The surface this binder covers is a mostly helical, leucine-rich face of the target, with charged side chains around its rim. The target is a co-chaperone DjlA N-terminal domain-containing protein from Myxococcota, possibly just one domain of it, and the partner is a 71-residue minibinder. Every structure and verdict here comes from prediction, with no experiment behind it.

Target sequence: MDTRTAKCLLLTKVLVADGIMTENERGFLDGAMNRMGLSPDERRRVLNLDGWDDAEQALVGLSNEEKQELVGQLVDAASSDGRLSPLEAQMVKRISAALGVQS

Starting binder: NSPRARYSPRTRRKIVILEIAIIIAESLIRDLRRFIAAGGGSPAERRNAEFLLGFTEWILRMLRRRLRRLQ

The binder lays two helices across this face, with nonpolar side chains in the middle and salt bridges at the edges. Each variant is built on the working design, the best so far, and compared with it.

We begin with p.Ile23Val in the binder's first helix, where isoleucine rests against target Leu74. The calculation has no real preference, so Ile23 stays. Valine keeps Leu74 and also meets target Leu70, suggesting that either branched side chain suits this patch.

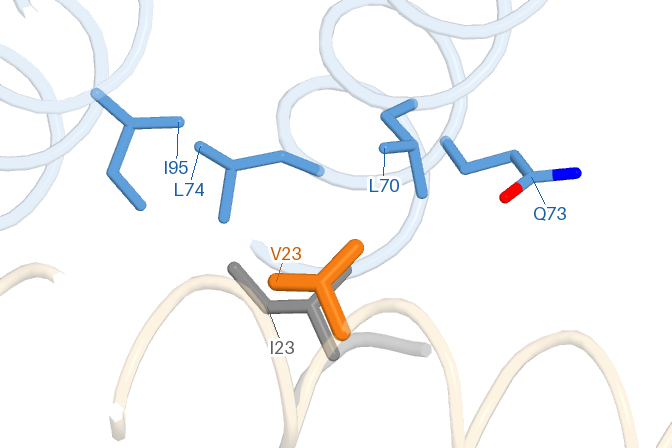
The p.Ile23Val site beside target Leu70 and Leu74, with the old side chain gray, the new one orange and target residues blue. Dashes in these pictures mark polar contacts in a single prediction; the text follows the consensus of the predictions, so the two can differ.

In the second helix, p.Met62Ile replaces a methionine lying on target Leu15. Predicted stability is essentially unchanged, and Met62 is retained. Isoleucine covers the same leucine, apparently just as well. Elsewhere in this model, binder Arg4 comes close to the like-charged target Arg94.

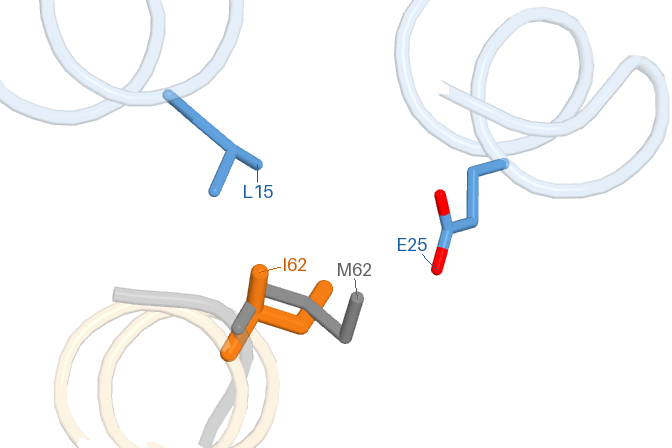
The p.Met62Ile site with target Leu15 and Glu25.

The next variant pairs p.Leu28Met with p.Asn48Leu. Binder Leu28 leans on target Arg4 and Lys7, while Asn48 only grazes target Asp2 and Thr5. The pair is strongly disfavored by the calculation and is dropped. No reliable binding mode emerges, so there are no new contacts to interpret, and either replacement could be responsible.

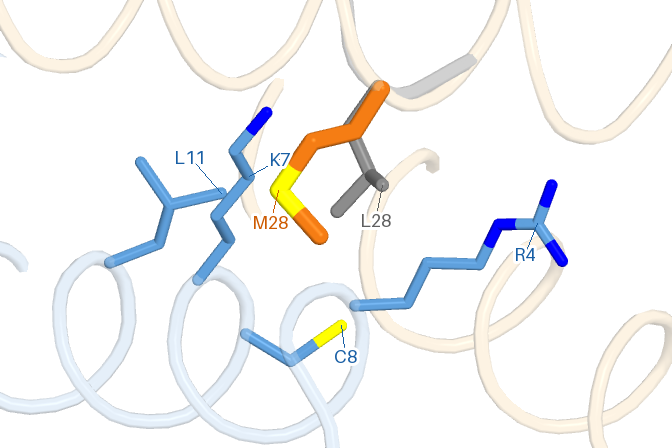
The p.Leu28Met replacement overlaid on the working design's pose, near target Arg4, Lys7 and Cys8.

With p.Leu18Phe and p.Phe55Leu, one ring is added and another removed. Binder Leu18 touches target Trp52, and Phe55 sits among target Cys8, Phe28, Leu29, Ala32 and Met36. This combination is predicted to destabilize the complex and is set aside. Phe18 adds target Val14 and Asp18, but Leu55 falls short of Leu29 and Met36, and binder Arg13 lets go of Trp52. An underfilled pocket at 55 is plausible, as is a disturbance caused by the new ring.

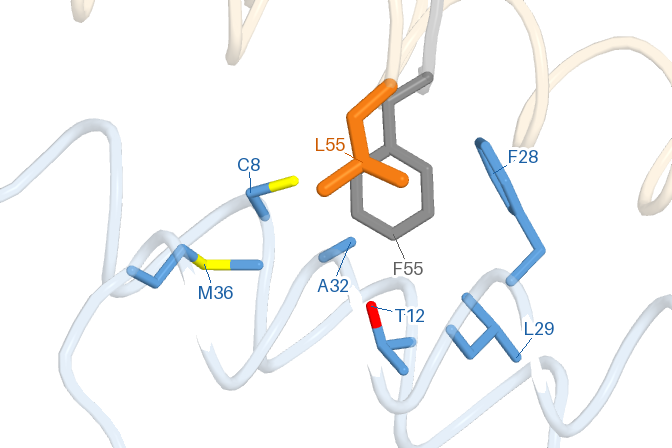
The p.Phe55Leu site among target Cys8, Phe28, Leu29, Ala32 and Met36.

Now take p.Ile20Val with p.Met62Tyr. Binder Ile20 nestles against target Leu59, Ile95 and Leu99, and Met62 lies on Leu15. The calculation heavily disfavors this variant, and it is discarded. The binder cannot be placed with confidence. Valine might leave a cavity or tyrosine might be too bulky, but the two effects cannot be separated.

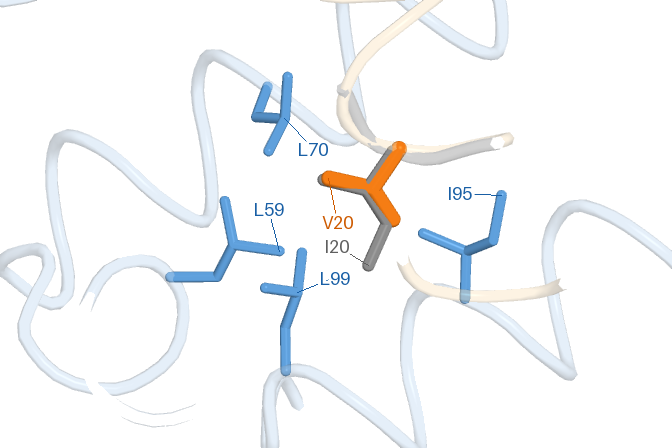
The p.Ile20Val replacement overlaid on the working design's pose, with target Leu59, Ile95 and Leu99.

On its own, p.Leu28Tyr changes the leucine beside target Arg4 and Lys7. It is disfavored by the calculation, so Leu28 remains. Tyrosine touches target Lys7 and Cys8 and hydrogen-bonds to the backbone of target Arg4, but binder Asp31 loses its salt bridge to that arginine. The larger ring may cost more in its surroundings than its hydrogen bond returns.

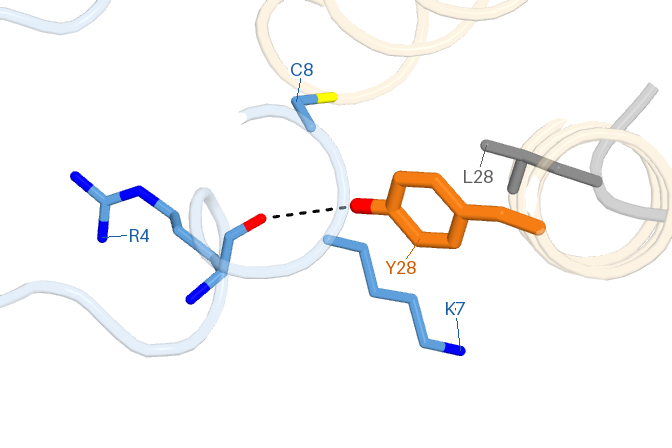
The p.Leu28Tyr site with target Arg4, Lys7 and Cys8.

The replacements p.Glu19Asp and p.Asp31Tyr both involve salt bridges, from binder Glu19 to target Arg94 and from binder Asp31 to target Arg4. The calculation is indifferent, and neither is adopted. Asp19 finds no lasting partner, while Tyr31 lies against target Arg4 and hydrogen-bonds to it. A gain at one site could be masking a loss at the other.

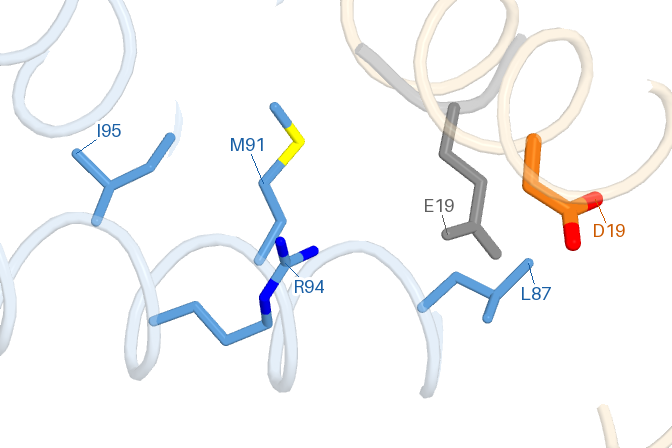
The p.Glu19Asp site facing target Met91, Arg94 and Ile95.

In the binder's N-terminal loop, p.Arg4Phe replaces an arginine that makes no consistent contact with the target. It is predicted to stabilize the complex greatly, and this variant becomes the working design. The ring settles against target Arg94, and binder Glu19 gains a contact with target Met91, although binder Arg13 loses its hydrogen bond to the Trp52 backbone. Phenylalanine probably helps in two ways: it offers a flat face to the target arginine, and it removes a positive charge that could repel it.

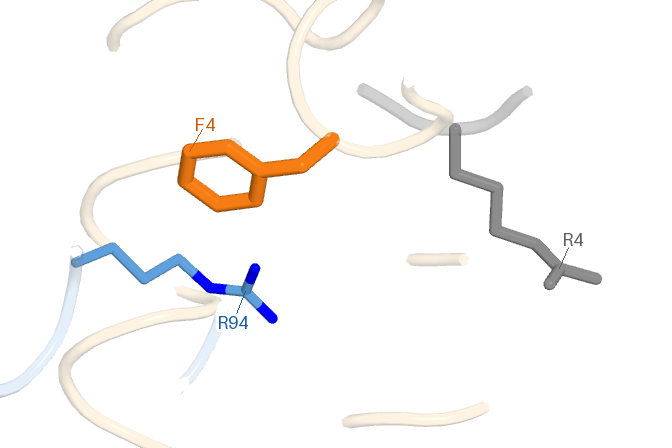
The p.Arg4Phe site and target Arg94, with the two binders superposed.

From there, p.Phe4Gln is combined with p.Glu19Pro. Binder Phe4 rests on target Arg94, and Glu19 pairs with the same arginine while touching target Met91 and Ile95. A large destabilization of the complex is predicted, so both are rejected. Gln4 holds nothing steadily, Pro19 meets target Gln73 as the binder shifts, and binder Arg13 loses its salt bridges to target Asp53 and Glu56. Giving up both holds on Arg94 probably matters, and proline may also distort the helix.

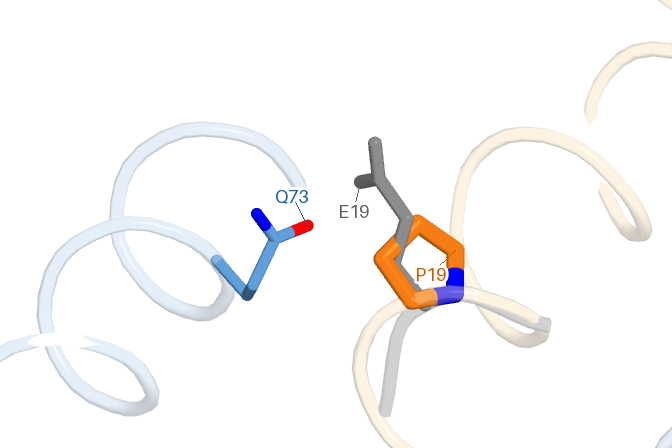
The p.Glu19Pro site and target Gln73, with the two binders superposed.

Back in the second helix, p.Leu63Val shortens a side chain that contacts target Val14 and Leu15. The prediction scarcely moves, and Leu63 is kept. Valine only brushes Leu15, so this position seems to contribute little.

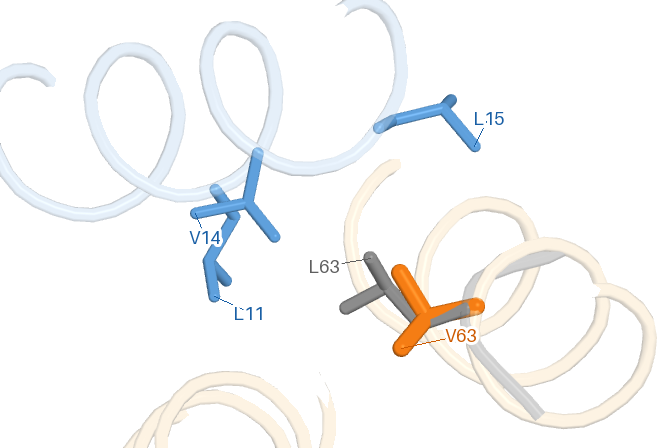
The p.Leu63Val site with target Leu11, Val14 and Leu15.

Next come p.Asp31Glu and p.Ile59Lys. Binder Asp31 forms the salt bridge to target Arg4, and Ile59 sits on target Leu11. Together they are sharply disfavored by the calculation and go no further. The prediction yields no trustworthy arrangement of the two chains. Lysine is the likelier cause, since it would put a charge among leucines, but it is not tested alone.

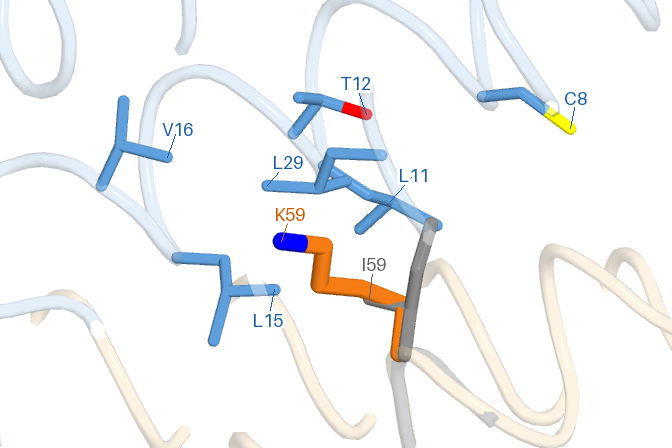
The p.Ile59Lys replacement overlaid on the working design's pose, near target Leu11, Leu15 and Leu29.

Here p.Glu19Asp returns by itself, now with Phe4 present, shortening the glutamate that touches target Met91, Arg94 and Ile95. The replacement is predicted to destabilize the complex, and Glu19 stays. Aspartate loses the salt bridge and only skims Ile95, presumably because it lacks the reach. Its earlier neutral showing could reflect compensation by Tyr31 or the absence of Phe4.

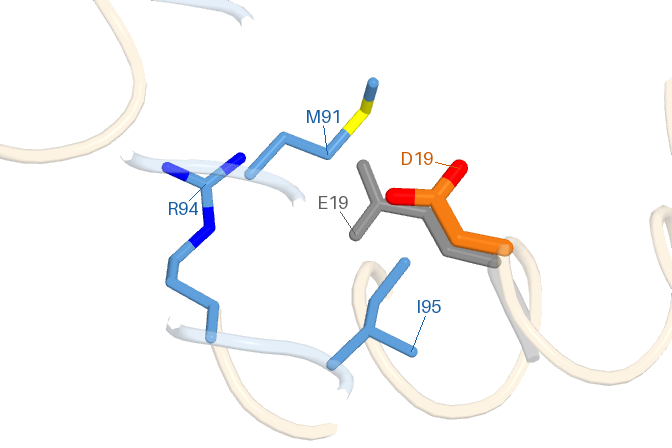
The p.Glu19Asp site with target Met91, Arg94 and Ile95.

With p.Leu63Ile, the leucine against target Val14 and Leu15 becomes its isomer. The calculation rates the two about equally, leaving the working design as it is. Isoleucine keeps only Leu15, which again suggests that the Val14 contact is dispensable.

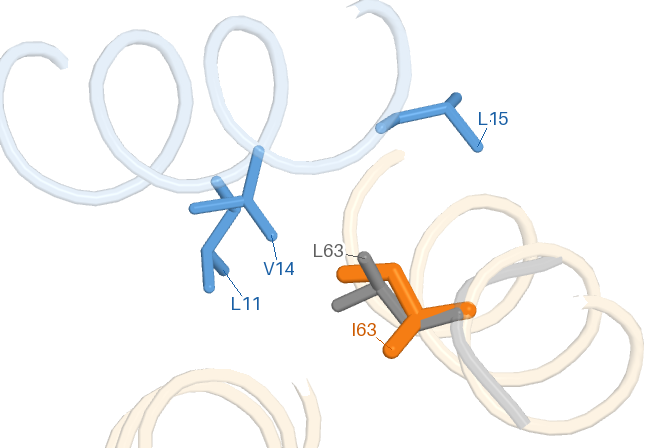
The p.Leu63Ile site with target Leu11, Val14 and Leu15.

In the loop, p.Ser2Ala accompanies p.Phe4Leu. Binder Ser2 hydrogen-bonds to target Gln90, and Phe4 lies on target Arg94. This variant is disfavored by the calculation and is not kept. Alanine cannot make the side-chain hydrogen bond, and leucine still touches Arg94 but has no aromatic face. Either loss could account for the result.

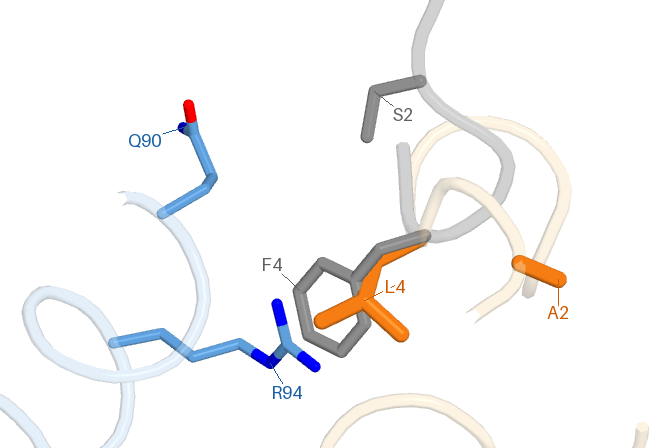
The p.Phe4Leu and p.Ser2Ala sites with target Gln90 and Arg94.

The replacement p.Glu19Met puts an uncharged chain of similar length where glutamate meets target Met91, Arg94 and Ile95. It is predicted to destabilize the complex severely, so glutamate is retained. Methionine keeps only Met91, and binder Arg12 now approaches target Arg94. Losing the acid and bringing two positive charges together may explain why this fares worse than aspartate.

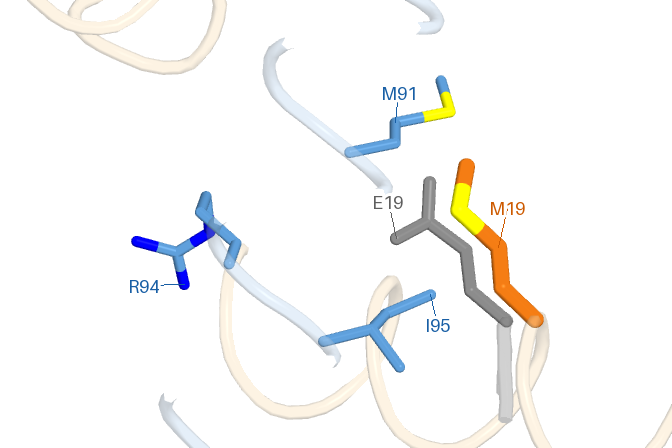
The p.Glu19Met site with target Met91, Arg94 and Ile95.

In the second helix, p.Leu52Tyr is paired with p.Arg66Lys. Binder Leu52 touches target Arg4 and Cys8. Binder Arg66 lies on target Leu15, forms salt bridges with target Asp18 and Glu25, and hydrogen-bonds to the target backbone at Leu15 and Ile20. The pair is favored by the calculation, and both enter the working design. Tyr52 keeps leucine's contacts, adds target Met36 and Thr5, and hydrogen-bonds to the threonine. Lys66 keeps the Asp18 salt bridge and the backbone bond to target Ile20, but gives up Glu25 and the backbone bond to Leu15. Binder Leu28, Asp31 and Phe35 also release target Arg4. The tyrosine's broader fit is an appealing explanation, though neither replacement is isolated.

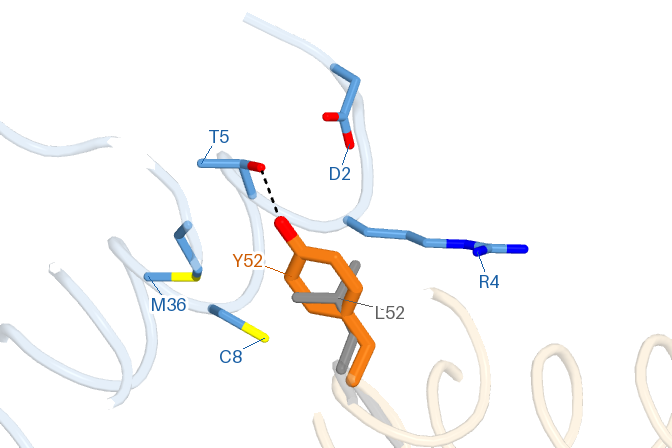
The p.Leu52Tyr site with target Arg4, Thr5, Cys8 and Met36.

This design, carrying p.Arg4Phe, p.Leu52Tyr and p.Arg66Lys, is the best overall. The calculation favors it strongly over the start and models its interface with confidence.

Final binder: NSPFARYSPRTRRKIVILEIAIIIAESLIRDLRRFIAAGGGSPAERRNAEFYLGFTEWILRMLRRKLRRLQ

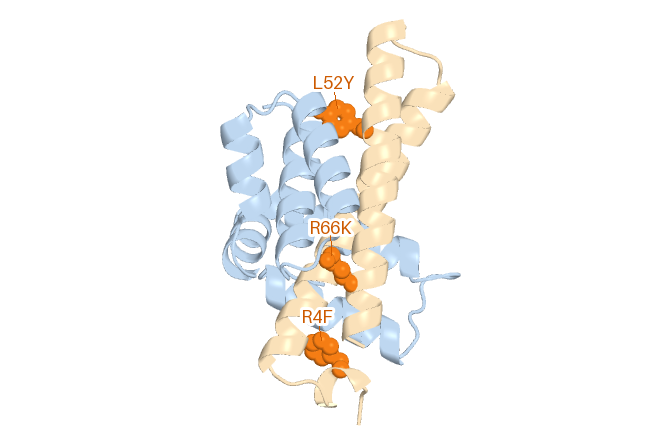
The final complex, with the target pale blue, the binder pale orange and the side chains that differ from the start as orange spheres.

The predictions favor, most clearly, a binder that engages target Arg94 with phenylalanine at position 4 and glutamate at 19. They disfavor arginine at 4 and, with Phe4 present, a shorter or uncharged side chain at 19. The modelled core is nonpolar: binder Ile17, Ile20 and Ile24 on the first helix, and Phe55, Trp58 and Ile59 on the second. Shrinking 20 or 55, or putting a charge at 59, looks risky, though each is tested only alongside another replacement.

Around the rim, the favored design pairs binder Arg13 with target Asp53 and Glu56, sets Tyr52 against target Thr5, and links Lys66 to target Asp18. Positions 23, 62 and 63 tolerate the similar aliphatic side chains tried there, with no predicted gain. The calculation argues against tyrosine at 28, and proline in the first helix is probably best avoided.